# Side-chain swaps in a nanobody against a phosphopantetheine-binding protein

The target is a phosphopantetheine-binding protein from Gammaproteobacteria.

Target sequence: MNNNEIKALILEELSNIAPEIEADDVPDDQDMREALELDSMDFLNLVIAVSKRTQIVIPEADYAKVLTLNAMISYIMNHA

Starting nanobody, numbered sequentially along the chain: QVQLVESGGGLVQAGGSLRLSCAASGSDLSLKNVGWYRQAPGKQRELVAAILGGFRPGYADSVKGRFTLSRDNAKNTVYLQMNSLKPEDTAVYYCNVFSPDGYWGQGTQVTVSS

Every structure and outcome described here is a computed prediction, and none comes from a laboratory measurement.

(1) The first variant swaps I to T at position 51, in the binder's CDR2, where isoleucine only grazes target S40. Adding this swap should make binding weaker than in the starting design, which remains the current lead. T51 also grazes S40, but its neighbours change. Binder G54 loses its backbone hydrogen bond to target R33, and binder F55 stops packing on target S40 and F43. New hydrogen bonds from binder F55 to target S40 and binder R56 to target L38, along with R56 packing on target E37, apparently do not compensate. Position 51 may therefore act through the shape of the loop.

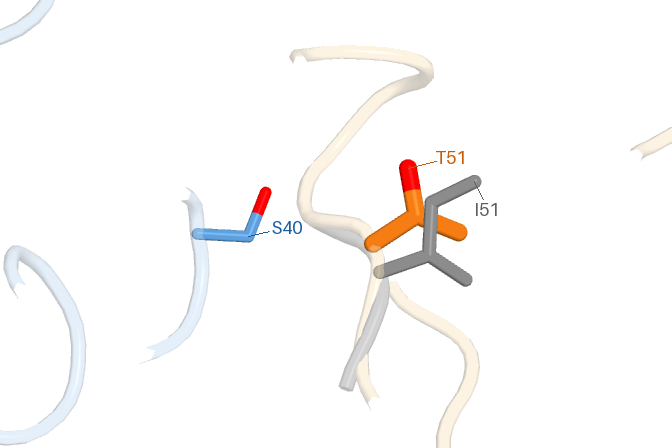
The swap of I to T at position 51 beside target S40, with the old side chain in gray, the new one in orange and the target in blue. Each close-up shows one of several predicted models, with close polar atoms joined by dashes; some don't hold up in repeat predictions, and the text doesn't count them.

(2) This variant combines N to R at position 33, in CDR1, with S to Y at position 99, in CDR3. Binder N33 hydrogen-bonds to and packs against target E60, which binder S99 just brushes. Relative to the current lead, the pair makes the predicted interaction much weaker. No reliable bound arrangement emerges. Arginine could in principle pair with glutamate, but two larger side chains may crowd the site, and their effects cannot be separated.

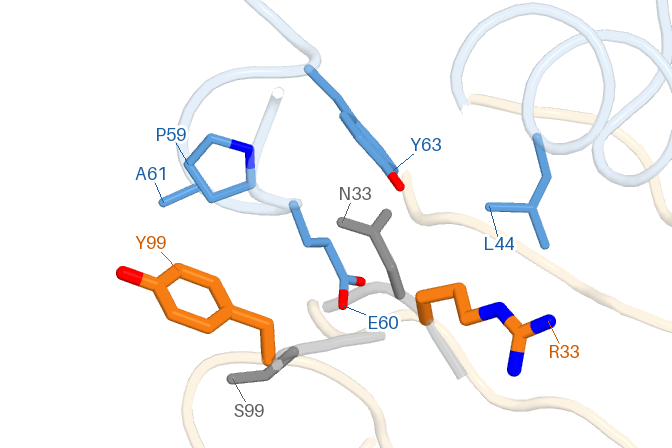
The swaps of N to R at position 33 and S to Y at position 99, with target L44, E60 and Y63.

(3) Here N to K at position 33 accompanies G to N at position 58, in CDR2. Binder N33 bonds to target E60, while binder G58 lies lightly against target D39, S40 and M41. Assuming the binder acquires both swaps, the complex is expected to be far less stable. Its placement on the target becomes uncertain. Lysine may be too long to reproduce the asparagine's bond, or position 58 may lack room for a side chain.

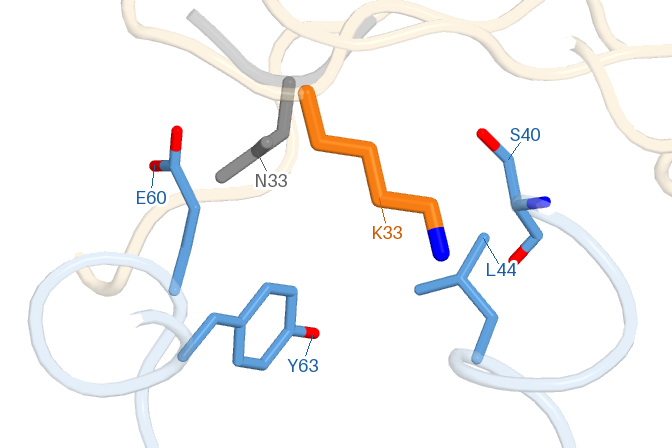
The swap of N to K at position 33, laid onto the earlier design's pose, with target S40, L44, E60 and Y63.

(4) The swap is R to G at position 56, in CDR2. The arginine packs on target D39, forms a salt bridge with it and hydrogen-bonds to the backbone of target E37, while its own backbone bonds to target S40. With glycine here, predicted binding goes down. The bonds to S40 survive, since they need no side chain, but the contacts with E37 and D39 disappear. The long, positive side chain thus seems to contribute by reaching into this acidic loop.

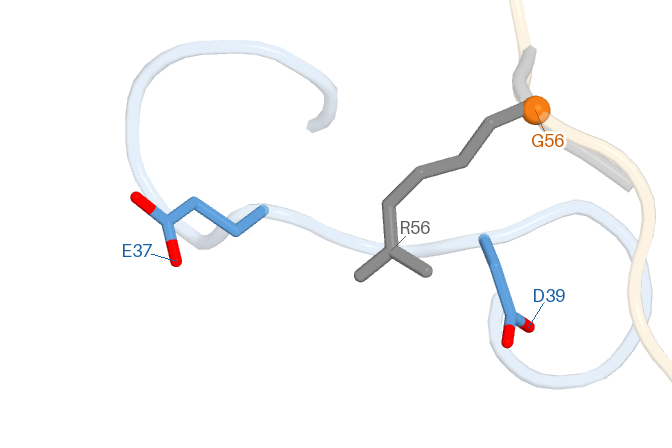
The swap of R to G at position 56, with target E37 and D39.

(5) This variant changes A to S at position 50, a CDR2 residue in marginal contact with target S40, M41 and L44. Following the swap, computed affinity decreases against the current lead. The binder no longer has a well-defined position on the target. Serine adds only a hydroxyl, but near methionine and leucine that group may be shielded from water without finding a hydrogen-bonding partner.

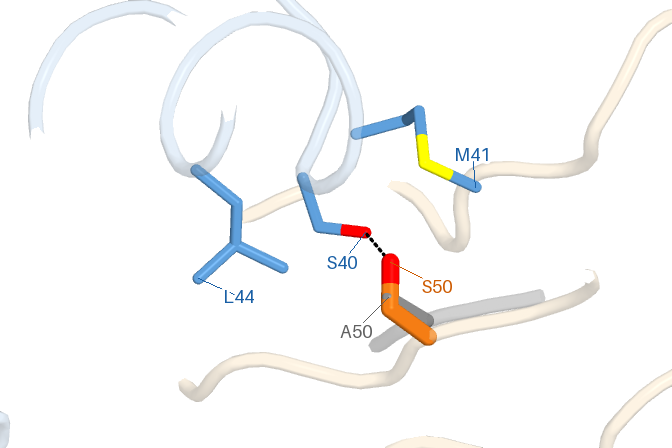
The swap of A to S at position 50, with target S40, M41 and L44.

(6) The swap is P to K at position 57, where the CDR2 proline skims target D39 and S40. In the presence of the lysine, modelled binding appears diminished. K57 makes the same faint contacts and forms no salt bridge, while binder R56 loses its own with target D39. Proline restricts the backbone and may help to aim the neighbouring arginine, a role that extra positive charge would not replace.

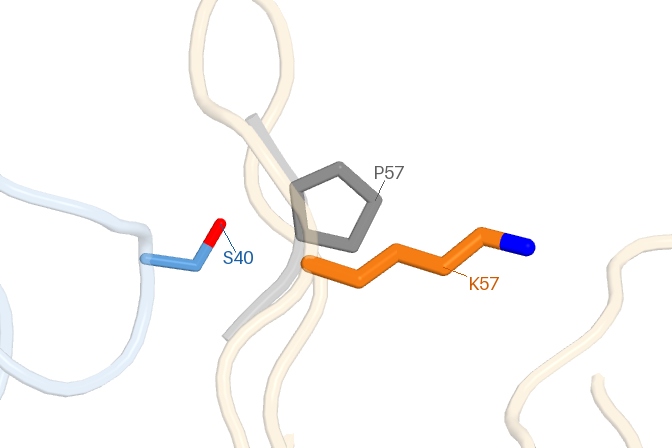
The swap of P to K at position 57, with target S40.

(7) Here the swap is F to R at position 55, in CDR2, whose ring packs against target R33, D39, S40, F43 and L67. Adding this swap should make binding much weaker. The prediction gives no dependable complex. The likely cause is that a charged group replaces a ring suited to the nonpolar F43 and L67, and brings a positive charge close to that of target R33.

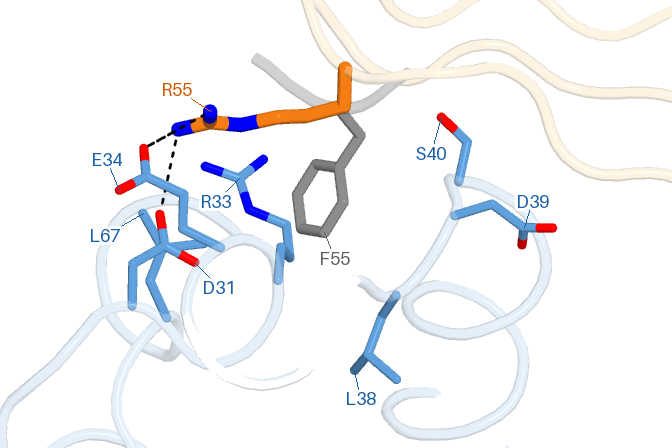
The swap of F to R at position 55, with target R33, D39, S40 and L67 among the residues drawn.

(8) This variant swaps F to I at position 98, in CDR3, where the phenylalanine packs on target L44 and E60. Relative to the current lead, the swap makes the predicted interaction stronger, and the variant becomes the new lead. I98 keeps the packing on L44 and gives up that on E60. A smaller aliphatic side chain plausibly suits the leucine while leaving the charged glutamate more room for polar partners.

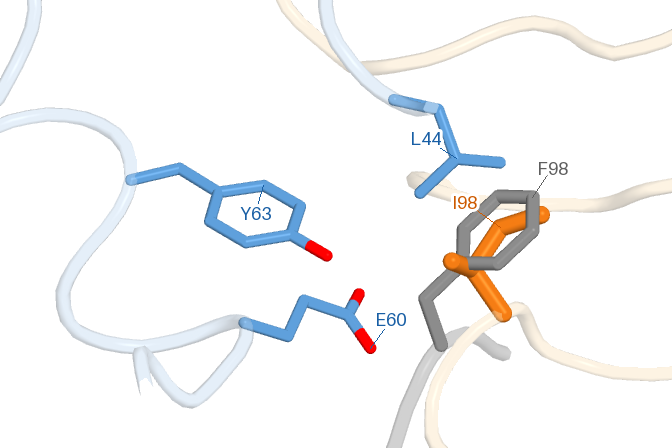
The swap of F to I at position 98, with target L44, E60 and Y63.

(9) On the lead carrying I98, I to N at position 51 is paired with S to T at position 99. The old residues make only glancing contact, binder I51 with target S40 and binder S99 with target E60. Assuming the binder acquires both, the complex is predicted to be less stable, so neither is kept. N51 still grazes S40, and T99 gains a hydrogen bond to E60. These contacts do not explain the decline.

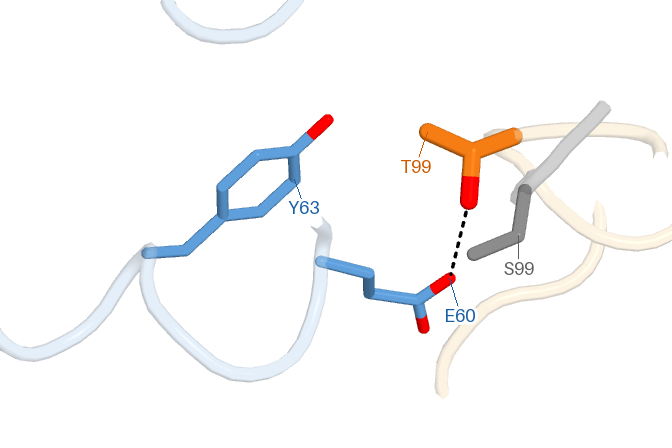
The swap of S to T at position 99, with target E60 and Y63.

(10) The single swap is G to S at position 58, where the glycine sits close to target D39, S40 and M41 but scarcely engages them. On this change, predicted binding goes down sharply. No convincing bound position remains. Since even a small side chain is poorly tolerated, the site probably needs glycine's lack of bulk or its backbone freedom. This swap also suggests that position 58 could have accounted for the result of variant 3.

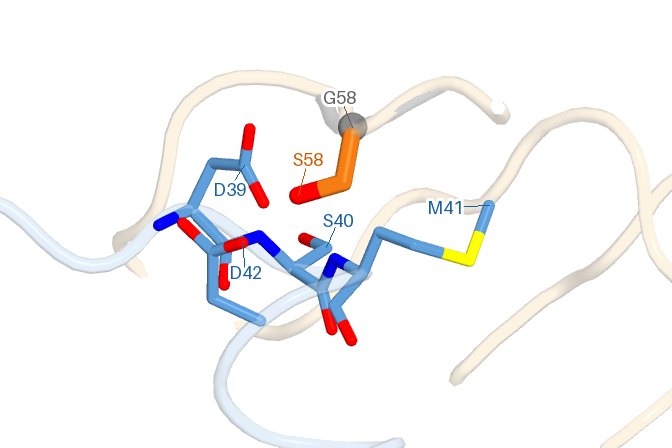
The swap of G to S at position 58, laid onto the earlier design's pose, with target D39, S40, M41 and D42.

(11) This variant joins N to R at position 33 with G to N at position 54. Binder N33 bonds to target E60, and the backbone of binder G54, in CDR2, bonds to target R33. With the current lead as reference, predicted affinity decreases greatly. The docking is unresolved. Arginine may fit poorly beside E60, or losing glycine may distort the CDR2 turn, but neither swap is tested alone.

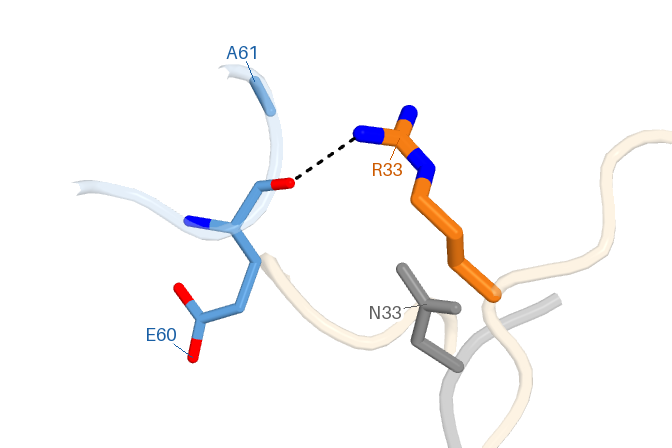
The swap of N to R at position 33, with target E60 and A61.

(12) The swap is G to I at position 53, a CDR2 residue with no steady contact with the target. In its presence, modelled binding appears enhanced, and I53 joins I98 in the current lead. The isoleucine makes no steady contact either, so the interface offers no direct explanation. One possibility is that a branched residue stiffens the loop between binder L52 and F55, favoring the shape in which they meet the target.

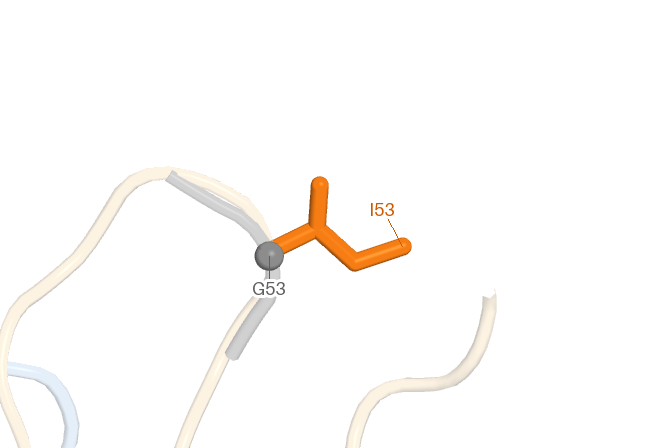
The swap of G to I at position 53, with no target residue near enough to be drawn.

(13) Here N to T at position 33 comes with R to W at position 56. Binder N33 engages target E60, and binder R56 engages target E37, D39 and S40. Adding the pair should make binding far weaker. The binder finds no settled position. Tryptophan cannot form the salt bridge to D39, and threonine may be too short to reach E60, so either or both could be responsible.

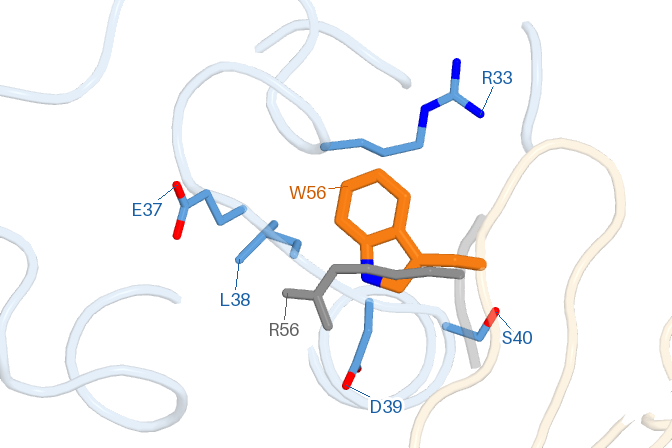
The swap of R to W at position 56, with target R33, E37, L38, D39 and S40.

(14) This variant makes adjacent CDR2 swaps, G to F at position 58 and Y to W at position 59. Both old residues lightly touch target D39 and M41, and the glycine also touches target S40. Relative to the current lead, the pair makes the computed interaction much weaker. No trustworthy arrangement is obtained. A ring is unlikely to fit at position 58, where serine is already disfavored, and the effect of the tryptophan remains unknown.

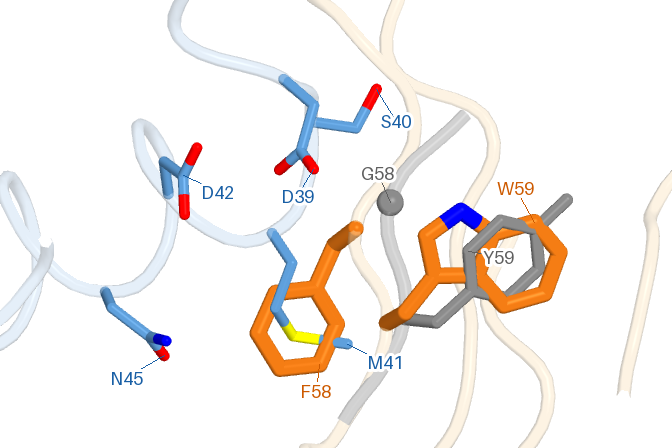
The swaps of G to F at position 58 and Y to W at position 59, laid onto the earlier design's pose, with target D39, S40, M41, D42 and N45.

(15) The swaps are N to L at position 33 and L to F at position 52. Binder N33 bonds to target E60, while binder L52, in CDR2, packs on target S40, F43 and Y63 and bonds to S40 through its backbone. Assuming the binder acquires both, the modelled complex will be much less stable. Its geometry is left in doubt. Leucine has no side-chain group to hydrogen-bond with E60, and phenylalanine may overfill the space beside the target's aromatic rings, though the two effects are confounded.

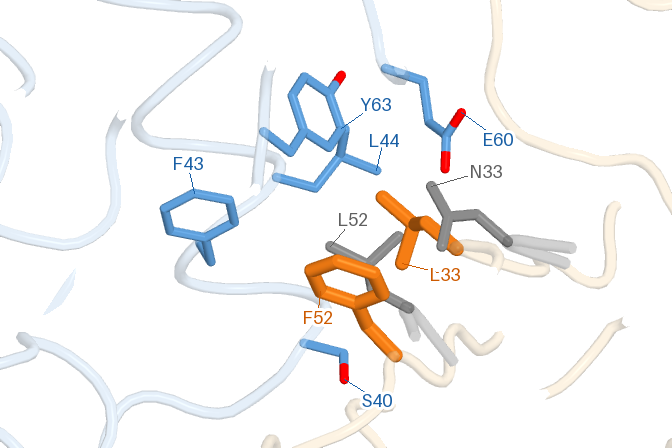
The swaps of L to F at position 52 and N to L at position 33, with target S40, F43, L44, E60 and Y63.

(16) The pair from variant 9, I to N at position 51 and S to T at position 99, is applied to the lead that now includes I53. As before, binder I51 grazes target S40 and binder S99 grazes target E60. In this setting, predicted binding goes up, and both swaps are carried forward. N51 remains marginal, while T99 hydrogen-bonds to E60 through its backbone as well as its side chain. That extra bond may help, although neither swap can be credited alone. Because only position 53 distinguishes this variant from variant 9, the pair's value seems to depend on the surrounding CDR2 loop.

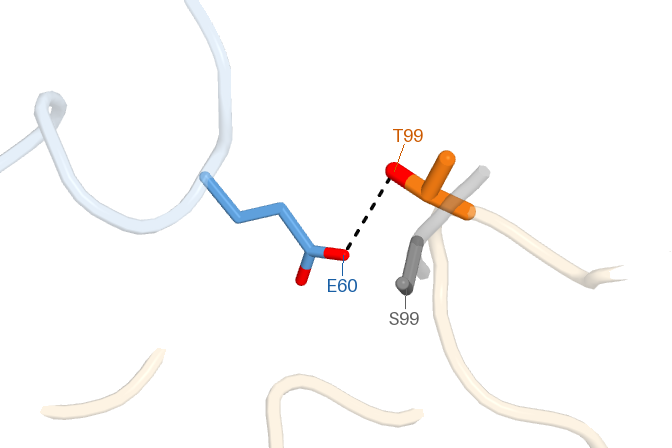
The swap of S to T at position 99, with target E60.

(17) This variant swaps L to G at position 52, removing the side chain that rests on target S40, F43 and Y63. Following the swap, expected affinity decreases steeply from that of the current lead. A bound position can no longer be assigned with confidence. Glycine could still offer the backbone bond to S40, so the loss probably reflects missing hydrophobic packing, perhaps together with a looser loop.

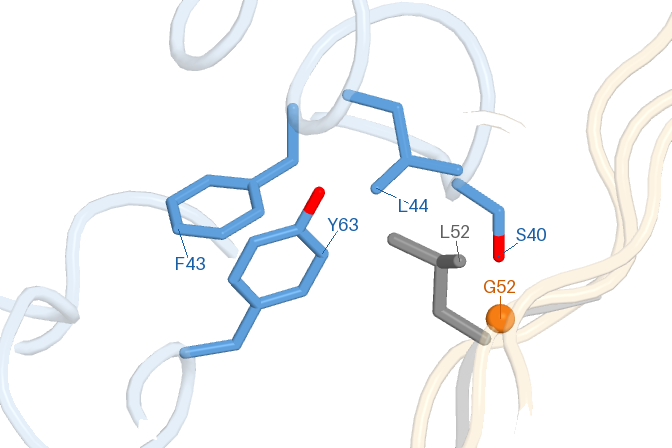
The swap of L to G at position 52, with target S40, F43, L44 and Y63.

(18) The swap is F to T at position 55, where the ring in the current lead packs on target R33, S40, F43 and L67. In the presence of threonine, predicted binding appears diminished, and the lead is unchanged. T55 hydrogen-bonds to target R33 and packs on R33, D39 and S40, but reaches neither F43 nor L67. Binder L52 also loses its packing on target Y63, binder G54 its bond to target R33, and binder R56 its salt bridge to target D39. Together with variant 7, this suggests that the ring both covers a nonpolar patch and holds its neighbours in place.

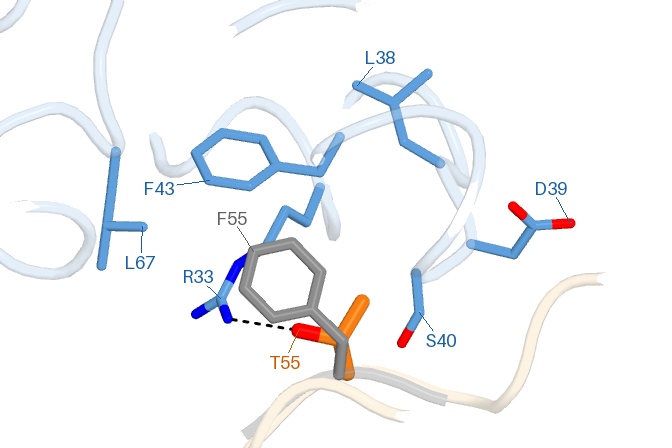
The swap of F to T at position 55, with target R33, L38, D39, S40, F43 and L67.

The best design overall is variant 16, which carries N51, I53, I98 and T99. It has a confidently modelled interface and is predicted to bind far better than the starting nanobody.

Final sequence: QVQLVESGGGLVQAGGSLRLSCAASGSDLSLKNVGWYRQAPGKQRELVAANLIGFRPGYADSVKGRFTLSRDNAKNTVYLQMNSLKPEDTAVYYCNVITPDGYWGQGTQVTVSS

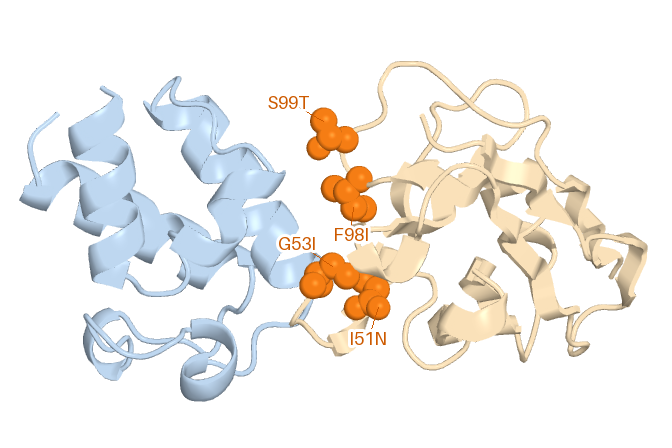
The whole final complex, with the target in pale blue, the binder in pale orange and the side chains that differ from the start as orange spheres.

The predictions favor a binder whose CDR2 brings nonpolar side chains to the target's hydrophobic patch, with leucine at position 52 against target F43 and Y63 and phenylalanine at 55 against target F43 and L67. Arginine at 56 supplies the positive charge for target D39, and backbone hydrogen bonds from binder positions 52, 54 and 56 fasten the loop to target S40 and R33. Nearby, a medium-sized aliphatic residue at 98 suits target L44, and framework L47, which is never varied, packs on target M41. Target E60 is met by small, neutral hydrogen-bonding residues, binder N33 and T99, although every swap at those positions comes paired with another.

Residues with little or no contact also matter. The predictions favor alanine at binder position 50, proline at 57, glycine at 58 and isoleucine at 53, and they favor N51 with T99 only once I53 is present. They disfavor removing the side chain at 52 or 56, placing a charged or small polar residue at 55, and adding a side chain at 58. Extra positive charge is no shortcut on this acidic surface, since every variant that introduces a lysine or arginine is predicted to bind less well than the lead it comes from.